The target was an integrase DNA-binding domain-containing protein from Sphingobium, possibly a single domain of it. Its site spanned strands rich in charged residues, adjoining loops and a helical face.

Target sequence: MPLKELEVRYATKRSKDYKLADGQGLYLLVRPTGSRLWRMKYRFDGEEKLLSFGRYPEVTLAQARLRRAEAKLALARGEDPGPKAAAPIVSFEVAAQA

Starting antibody Fv: VH: QVQLVQSGAEVKKPGASVKVSCKASGYTFKDYNMHWVRQAPGQGLEWMGWISMSKGKTNYAQKVQGRVTMTADTSTSTAYMDLRSLRSDDTAVYYCARLPSTDEVYVWGQGTTVTVSS VL: DIVMTQTPLSLSVTPGQPASISCKSSQSLSYLFGNAYLYWYLQKPGQPPQLLIYETSNREGGVPDRFSGSGSGTDFTLKISRVEAEDVGIYYCMQSPKKSYTFGQGTKVEIK

A model of the two together, with the target as the first chain:
């Protein structure tokens, strides 16, 4: 069941982490601190991976869904939407100075 | 509350193997990866690898690739790390841990001291 | 594997003074949707590491606001605005979410 705005707005902390799913890997993580974090679980190259989309309310439900759509588009193109251990971006400058 | 309890200290000779256990409680064991991290005396933290409980897939750090096997027994909620062909520089405290990338709970075991000496 | 390089390796601080620790990665940790997956841990003597900062700049629950993290790309910093006796220990940066996780060498913080 997709989340409703009121469910997100009134998600209150509990003694442990809990999740409110919106579907297609997107969920709101509610921390015991009261932080509400948008996460997306996805698979790439046969591996389960996790995206962090930011905090509610700075990132709204609509914005989180847009970021899910962008991530899914990248996946459809065969690209990992997560941070890259920069293939060609490991520059000679960084490696030479290490 | 999430808790990771490790097996006791081990003393081994070079060339032997050691198997460290990590018993988990307070969460659904098979839903989360388990990581192993070691720390030699006076040295920093060194990630050794992880095991995916749901799929049995493993990923090992390059430095220990070929010498380490990580396994799990879901019926006892216990993860294992087996390190073979031990050398003196494998002397370390070995930790099991749940780390951030796939897991929203961050907890470490108490550590298991493994001493390799002739 | 991504190499994480911390500076300094040791830091002796007068109580109440600020401290700053640098962590540099051998590859960019840039991330399209937000902060790099860069973490800071504190390991106190005889204890396992404890998480201080997640995803570059977010404090874990219970961590005092005198701790702050910042950075992007390959350059990251942990700052302690006023060092207290309880802050003594070894600080590590760690990168994820590439399959391989790596820690910096650690920075020992002690009180003068």
């Amino acid at each position: 069941m997709p989340l409703k705005e009121l469910e997100v707005r009134y998600a209150t902390k509990r003694s442990k982490d809990y999740k409110l799913a919106d579907g297609q890997g997107l969920y709101l993580l509610v921390r015991p601190t009261g932080s509400r974090l948008w996460r997306m679980k996805y698979r790439f190259d046969g591996e389960e991976k996790l995206l962090s989309f930011g905090r509610y309310p700075e990132v709204t439900l609509a914005q989180a869904r847009l970021r899910r759509a962008e991530a899914k588009l990248a996946l459809a193109r065969g690209e990992d939407p997560g941070p890259k251990a920069a293939a060609p971006i490991v520059s000679f400058e960084v490696a030479a100075q290490a | 509350q999430v808790q990771l309890v490790q097996s006791g200290a081990e003393v081994k000779k070079p060339g032997a193997s050691v198997k460290v256990s990590c018993k988990a409680s307070g969460y659904t064991f098979k839903d989360y990866n388990m990581h192993w991290v070691r720390q030699a005396p006076g040295q920093g933290l060194e990630w050794m690898g992880w095991i995916s409980m749901s799929k049995g897939k493993t990923n090992y750090a390059q430095k220990v690739q070929g010498r380490v096997t990580m396994t799990a027994d879901t019926s006892t909620s216990t993860a294992y790390m087996d390190l073979r062909s031990l050398r003196s520089d494998d002397t370390a405290v070995y930790y099991c841990a749940r780390l951030p990338s796939t897991d929203e709970v961050y907890v470490w075991g108490q550590g298991t001291t493994v001493t390799v000496s002739s | 594997d991504i190499v994480m390089t911390q500076t300094p390796l040791s830091l002796s601080v007068t109580p109440g003074q600020p401290a700053s620790i640098s962590c540099k990665s051998s590859q960019s940790l840039s991330y399209l949707f937000g902060n790099a997956y860069l973490y800071w841990y504190l390991q106190k003597p005889g204890q396992p590491p404890q998480l201080l900062i997640y995803e570059t700049s977010n404090r874990e629950g219970g961590v005092p606001d005198r701790f702050s993290g910042s950075g992007s790309g390959t350059d990251f910093t942990l700052k302690i605005s006023r060092v207290e006796a309880e802050d003594v220990g070894i600080y590590y940066c760690m990168q994820s979410p590439k399959k391989s996780y790596t820690f910096g060498q650690g920075t020992k913080v002690e009180i003068k």

All structures and binding outcomes here were computed, and none was measured. Numbering is sequential along each chain. Binder residues are marked VH or VL, and unmarked residues belong to the target.

## VL Tyr37→His

In CDR-L1, VL Tyr37 hydrogen-bonded to the backbone of Leu50 and Ser52 and rested against Ser52 and Pro83. The prediction for histidine was a regression from the start, which remained the working design. The mutant could not be placed reliably, but the shorter ring may have failed to reach the strand.

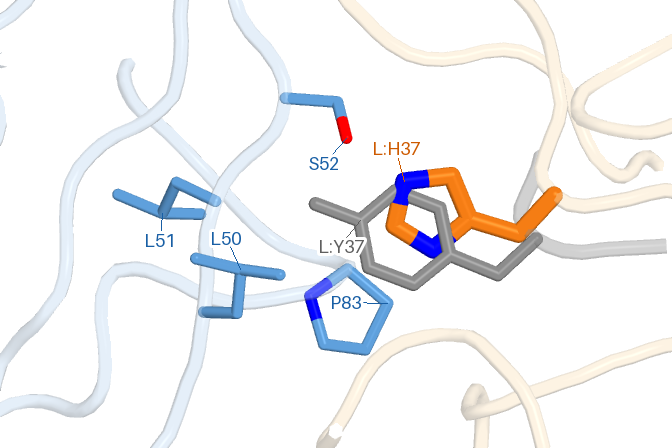
VL Tyr37→His near Leu50, Leu51, Ser52 and Pro83, with the old side chain gray, the new one orange and target residues blue. Each close-up shows one of several predicted models, with close polar atoms joined by dashes; the discussion ignores those that don't recur across predictions.

## VL Leu32→Arg/Pro97→Ile

VL Leu32 in CDR-L1 had no stable contact, and VL Pro97 in CDR-L3 grazed Lys49 and Pro83. With both substitutions, the binder was predicted to bind more avidly, and it became the working design.

VL Arg32 lay against Pro81 and hydrogen-bonded to the backbone of Pro81 and Gly82, while VL Ile97 packed against Pro83. The pose shifted, bringing VL Ser30 to Lys84 and parting VL Tyr37 from Ser52. A better hold on this target loop probably helped, though neither substitution could be credited alone.

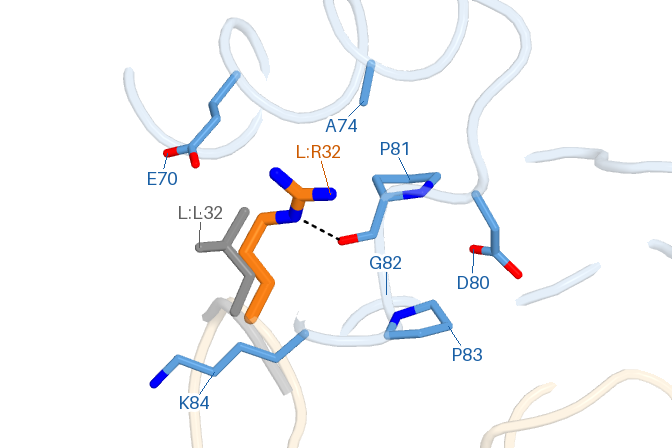
VL Leu32→Arg beside Glu70, Ala74 and the loop from Asp80 to Lys84.

## VL Phe33→Gln

VL Phe33 in CDR-L1 sat among Leu51, Phe53, Arg67, Glu70, Ala71 and Pro81. When the binder took on glutamine, its predicted engagement was severely impaired, and the mutant was dropped. No dependable pose emerged. A flexible amide presumably could not replace a broad hydrophobic ring between strand and helix.

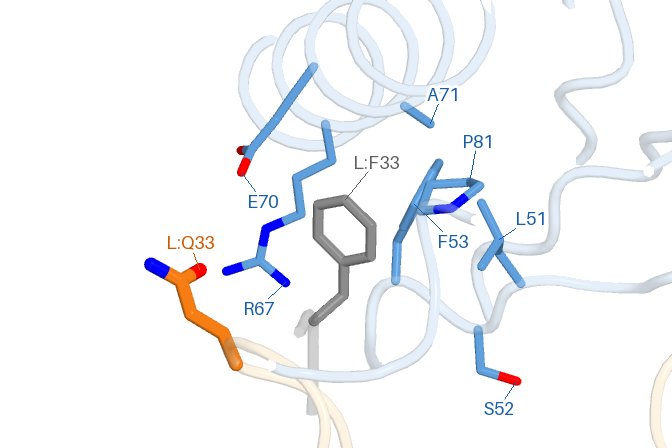
VL Phe33→Gln laid onto the earlier design's pose, among Leu51, Phe53, Arg67 and Glu70.

## VL Ile97→Leu

VL Ile97 leaned on Pro83. Once leucine was introduced, modelled binding became neither tighter nor weaker, and isoleucine stayed. Leucine kept the Pro83 contact and added a backbone hydrogen bond to Lys49, while VH Glu104 lost its Lys19 salt bridge and Tyr27 packing. Either aliphatic side chain seemed to suit the proline ring.

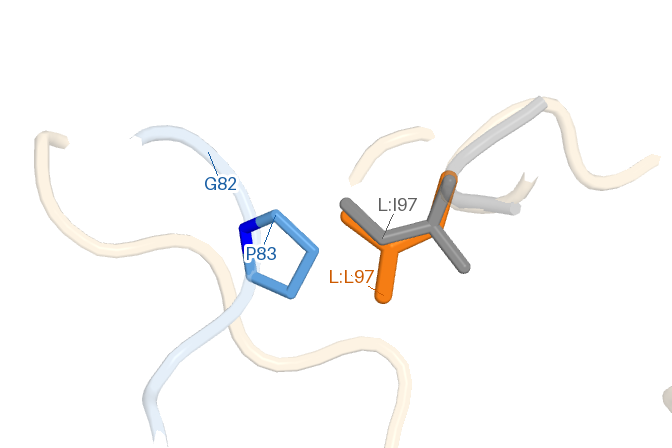
VL Ile97→Leu next to Gly82 and Pro83.

## VL Asn58→Asp

VL Asn58 in CDR-L2 hydrogen-bonded to Arg55. The aspartate mutant's complex was computed to be about as tight as that of the working design, which stood. Despite its complementary charge, aspartate made no lasting contact, suggesting that the original bond contributed little.

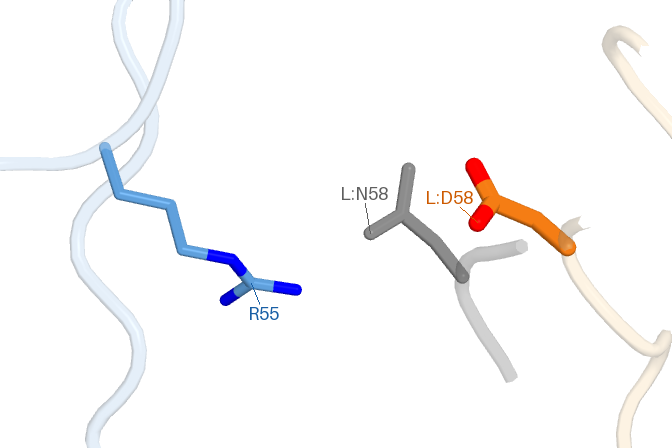
VL Asn58→Asp with Arg55.

## VL Phe33→Asn

The VL Phe33 ring bridged Leu51 and Phe53 to the helix and Pro81. Asparagine registered as a large predicted regression and was not kept. Its placement was uncertain, but a short polar side chain would probably leave much of that surface uncovered.

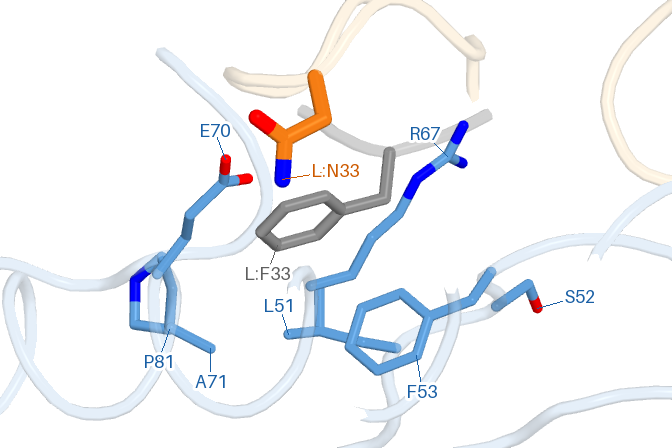
VL Phe33→Asn amid Leu51, Phe53, Arg67, Glu70 and Pro81.

## VL Tyr31→Gly

VL Tyr31 in CDR-L1 contacted Leu51, Ser52 and Gly82 and hydrogen-bonded to the Ser52 backbone. With glycine, the binder was expected to bind far more avidly, and this mutant became the working design.

Glycine only skimmed Gly82, Pro83 and Lys84. However, VL Arg32 gained a hydrogen bond to the Asp80 backbone, and VL Tyr37 settled against Gly82 and bonded to its backbone. VL Phe33 lost its packing with Pro81, as did VH Thr102 with Glu47. Less bulk, or glycine's backbone freedom, may have let neighbouring residues fit the target loop better.

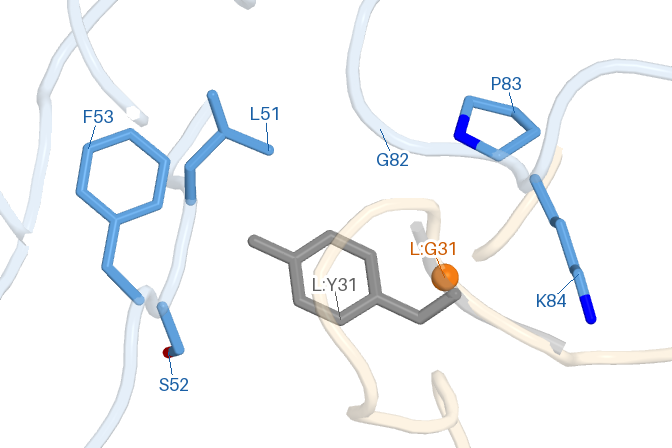
VL Tyr31→Gly near Leu51, Ser52, Gly82, Pro83 and Lys84.

## VH Ser101→Thr

VH Ser101 in CDR-H3 shared a main-chain hydrogen bond with Leu50. When the binder took on threonine, its predicted engagement was enhanced, and the substitution was carried forward. The bond persisted, and VL Phe33 lost contact with Ala71. These contacts did not explain the gain, although β-branched threonine may have steadied the backbone.

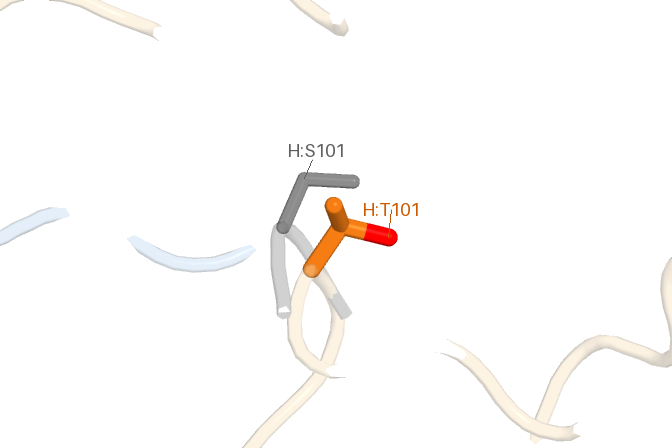
VH Ser101→Thr, with no target residue close enough to draw.

## VH Asp31→Ser

VH Asp31 in CDR-H1 hydrogen-bonded through its backbone to Lys41. Once serine was introduced, computed binding was essentially unchanged, so aspartate stayed. Serine made the same bond, which apparently did not need an acidic side chain.

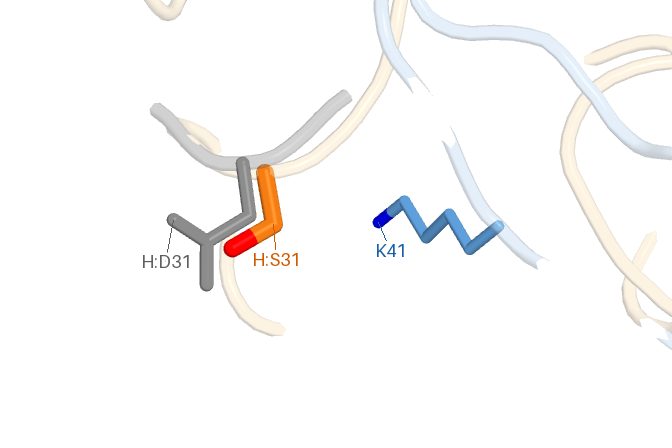
VH Asp31→Ser beside Lys41.

## VL Ser96→Asn

VL Ser96 in CDR-L3 brushed Lys49. The asparagine mutant's complex was predicted to be less tight than the working design's and was set aside.

Asparagine also just brushed Lys49, but the VH contacts rearranged. VH Asn33 lost Glu48 and VH Ser54 lost Arg43, while VH Tyr32 and VH Thr101 picked up Glu48 and VH Asp31 reached Arg43. The larger side chain may have acted indirectly, by disturbing how the loops sat together.

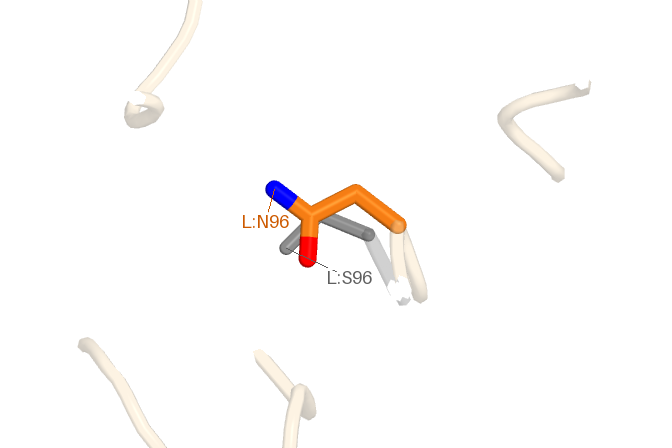
VL Ser96→Asn, with no target residue within drawing range.

## VL Phe33→Ile

VL Phe33 now lay against Leu51, Phe53, Arg67 and Glu70. The computed result for isoleucine was a steep regression, and phenylalanine was retained. Isoleucine reached Phe53 and Arg67 but not Leu51 or Glu70, while VH Ser52 gained a hydrogen bond to Glu48. Alongside the amide mutants, this suggested that the site needed the ring's size and flat shape, beyond hydrophobicity alone.

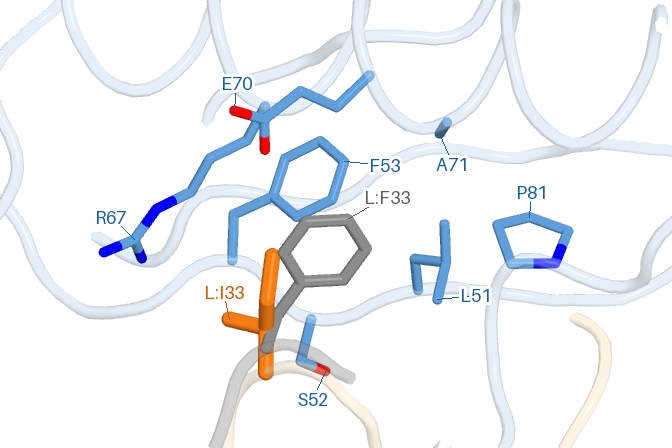
VL Phe33→Ile among Leu51, Phe53, Arg67 and Glu70.

## VL Gly61→Ser

VL Gly61 in CDR-L2 had no consistent target partner. With serine, the binder was expected to bind much as before, and glycine stayed. Serine came marginally into reach of Asp17, Arg31 and Pro32, probably too lightly to matter.

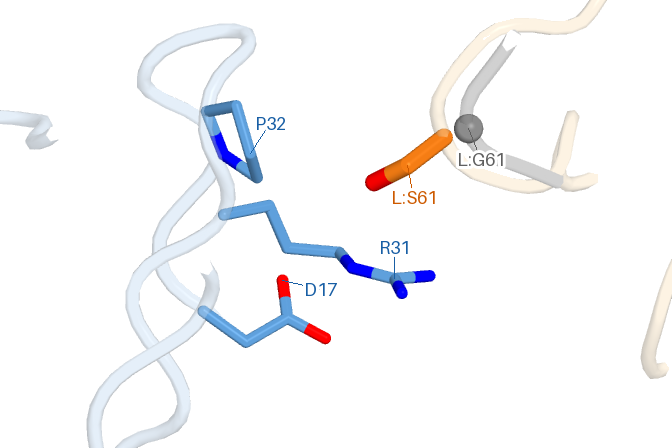
VL Gly61→Ser near Asp17, Arg31 and Pro32.

## VH Ser52→Glu/VL Ile97→Glu

VH Ser52 in CDR-H2 hydrogen-bonded to the Gly46 backbone, and VL Ile97 rested on Pro83. When the binder took on both glutamates, its modelled engagement was greatly impaired, and the pair was rejected.

VH Glu52 packed against Gly46 and formed a salt bridge with Arg43, but VH Ser54 lost Arg43 and VH Asn33 lost Glu48. VL Glu97 scarcely met Lys49 and Pro83, although CDR-L1 gained contacts with Pro83 and Ala71. Disrupted VH hydrogen bonds, lost aliphatic packing or both could have been responsible.

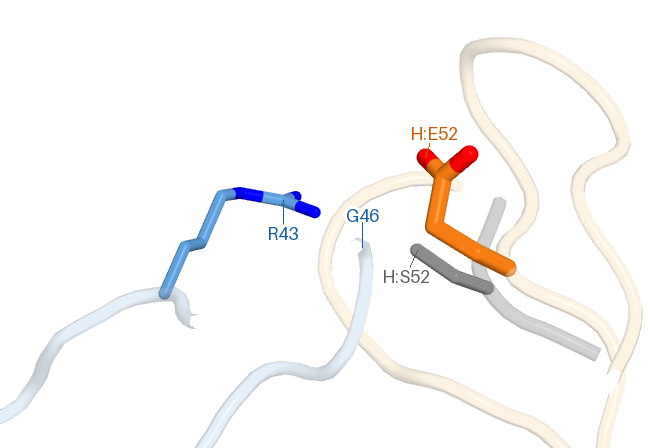
VH Ser52→Glu with Arg43 and Gly46.

## VL Lys99→Ser

VL Lys99 in CDR-L3, salt-bridged to Glu47 at the start, now made glancing contact with Asp45 and Glu47. Once serine was introduced, predicted binding was neither stronger nor weaker, and lysine was kept. Serine grazed Glu47, so the charge appeared dispensable in this pose.

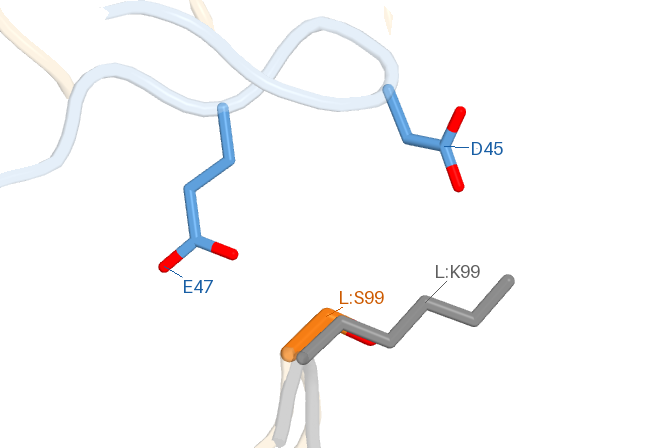
VL Lys99→Ser near Asp45 and Glu47.

## VH Lys57→Arg

VH Lys57 in CDR-H2 lay along Asp45 and Gly46, forming a salt bridge with Asp45 and a hydrogen bond to its backbone. The arginine mutant's complex was modelled as about equally tight, leaving the working design unchanged. Arginine kept the salt bridge and Gly46 packing, suggesting that either cation served.

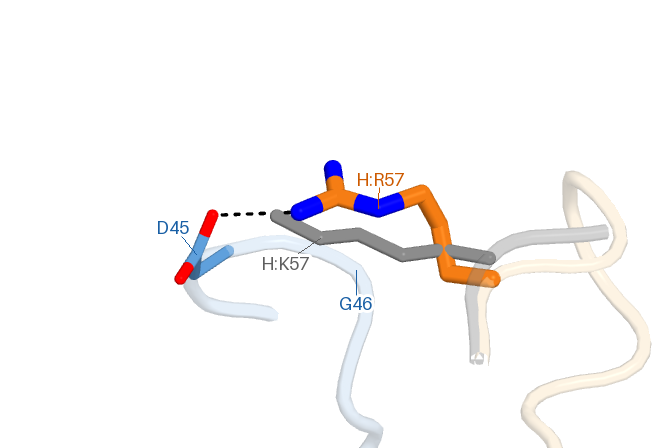
VH Lys57→Arg beside Asp45 and Gly46.

## Final design and target preferences

The best design carried VH Ser101→Thr and VL Tyr31→Gly/Leu32→Arg/Pro97→Ile. It was predicted to bind far better than the start, with a confidently modelled interface.

Final sequence: VH: QVQLVQSGAEVKKPGASVKVSCKASGYTFKDYNMHWVRQAPGQGLEWMGWISMSKGKTNYAQKVQGRVTMTADTSTSTAYMDLRSLRSDDTAVYYCARLPTTDEVYVWGQGTTVTVSS VL: DIVMTQTPLSLSVTPGQPASISCKSSQSLSGRFGNAYLYWYLQKPGQPPQLLIYETSNREGGVPDRFSGSGSGTDFTLKISRVEAEDVGIYYCMQSIKKSYTFGQGTKVEIK

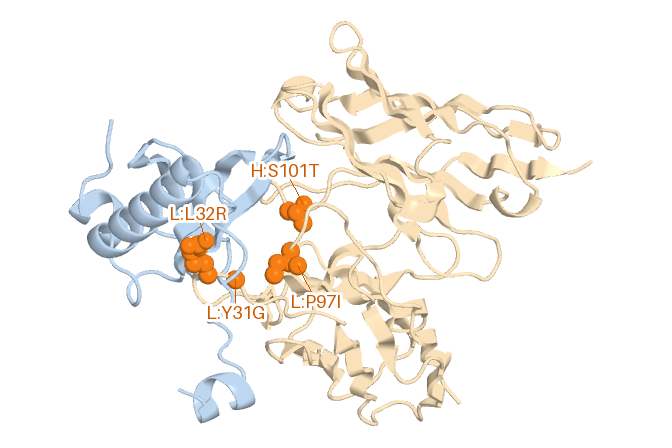
The final complex, with the target pale blue, the binder pale orange and side chains that differ from the start as orange spheres.

The predictions favored an aromatic anchor, VL Phe33, against Leu51, Phe53, Arg67 and Glu70. They also favored a close fit along Asp80 to Lys84, with glycine at VL 31, VL Arg32 and VL Tyr37 bonding to the target backbone, and isoleucine or leucine at VL 97 on Pro83. Threonine was preferred to serine at VH 101, where the main chain paired with Leu50.

Complementary charges completed the modelled interface. Lysine or arginine at VH 57 met Asp45, VH Asp103 and VH Glu104 met Lys19, VH Glu104 also met Arg39, and VL Glu60 met Arg31, though these acidic binder positions were never varied. VH 31 and VL 58, 61 and 99 tolerated the substitutions tried.

The predictions disfavored amides or isoleucine at VL 33, bulky tyrosine at VL 31, histidine at VL 37, asparagine at VL 96, and glutamates placed together at VH 52 and VL 97.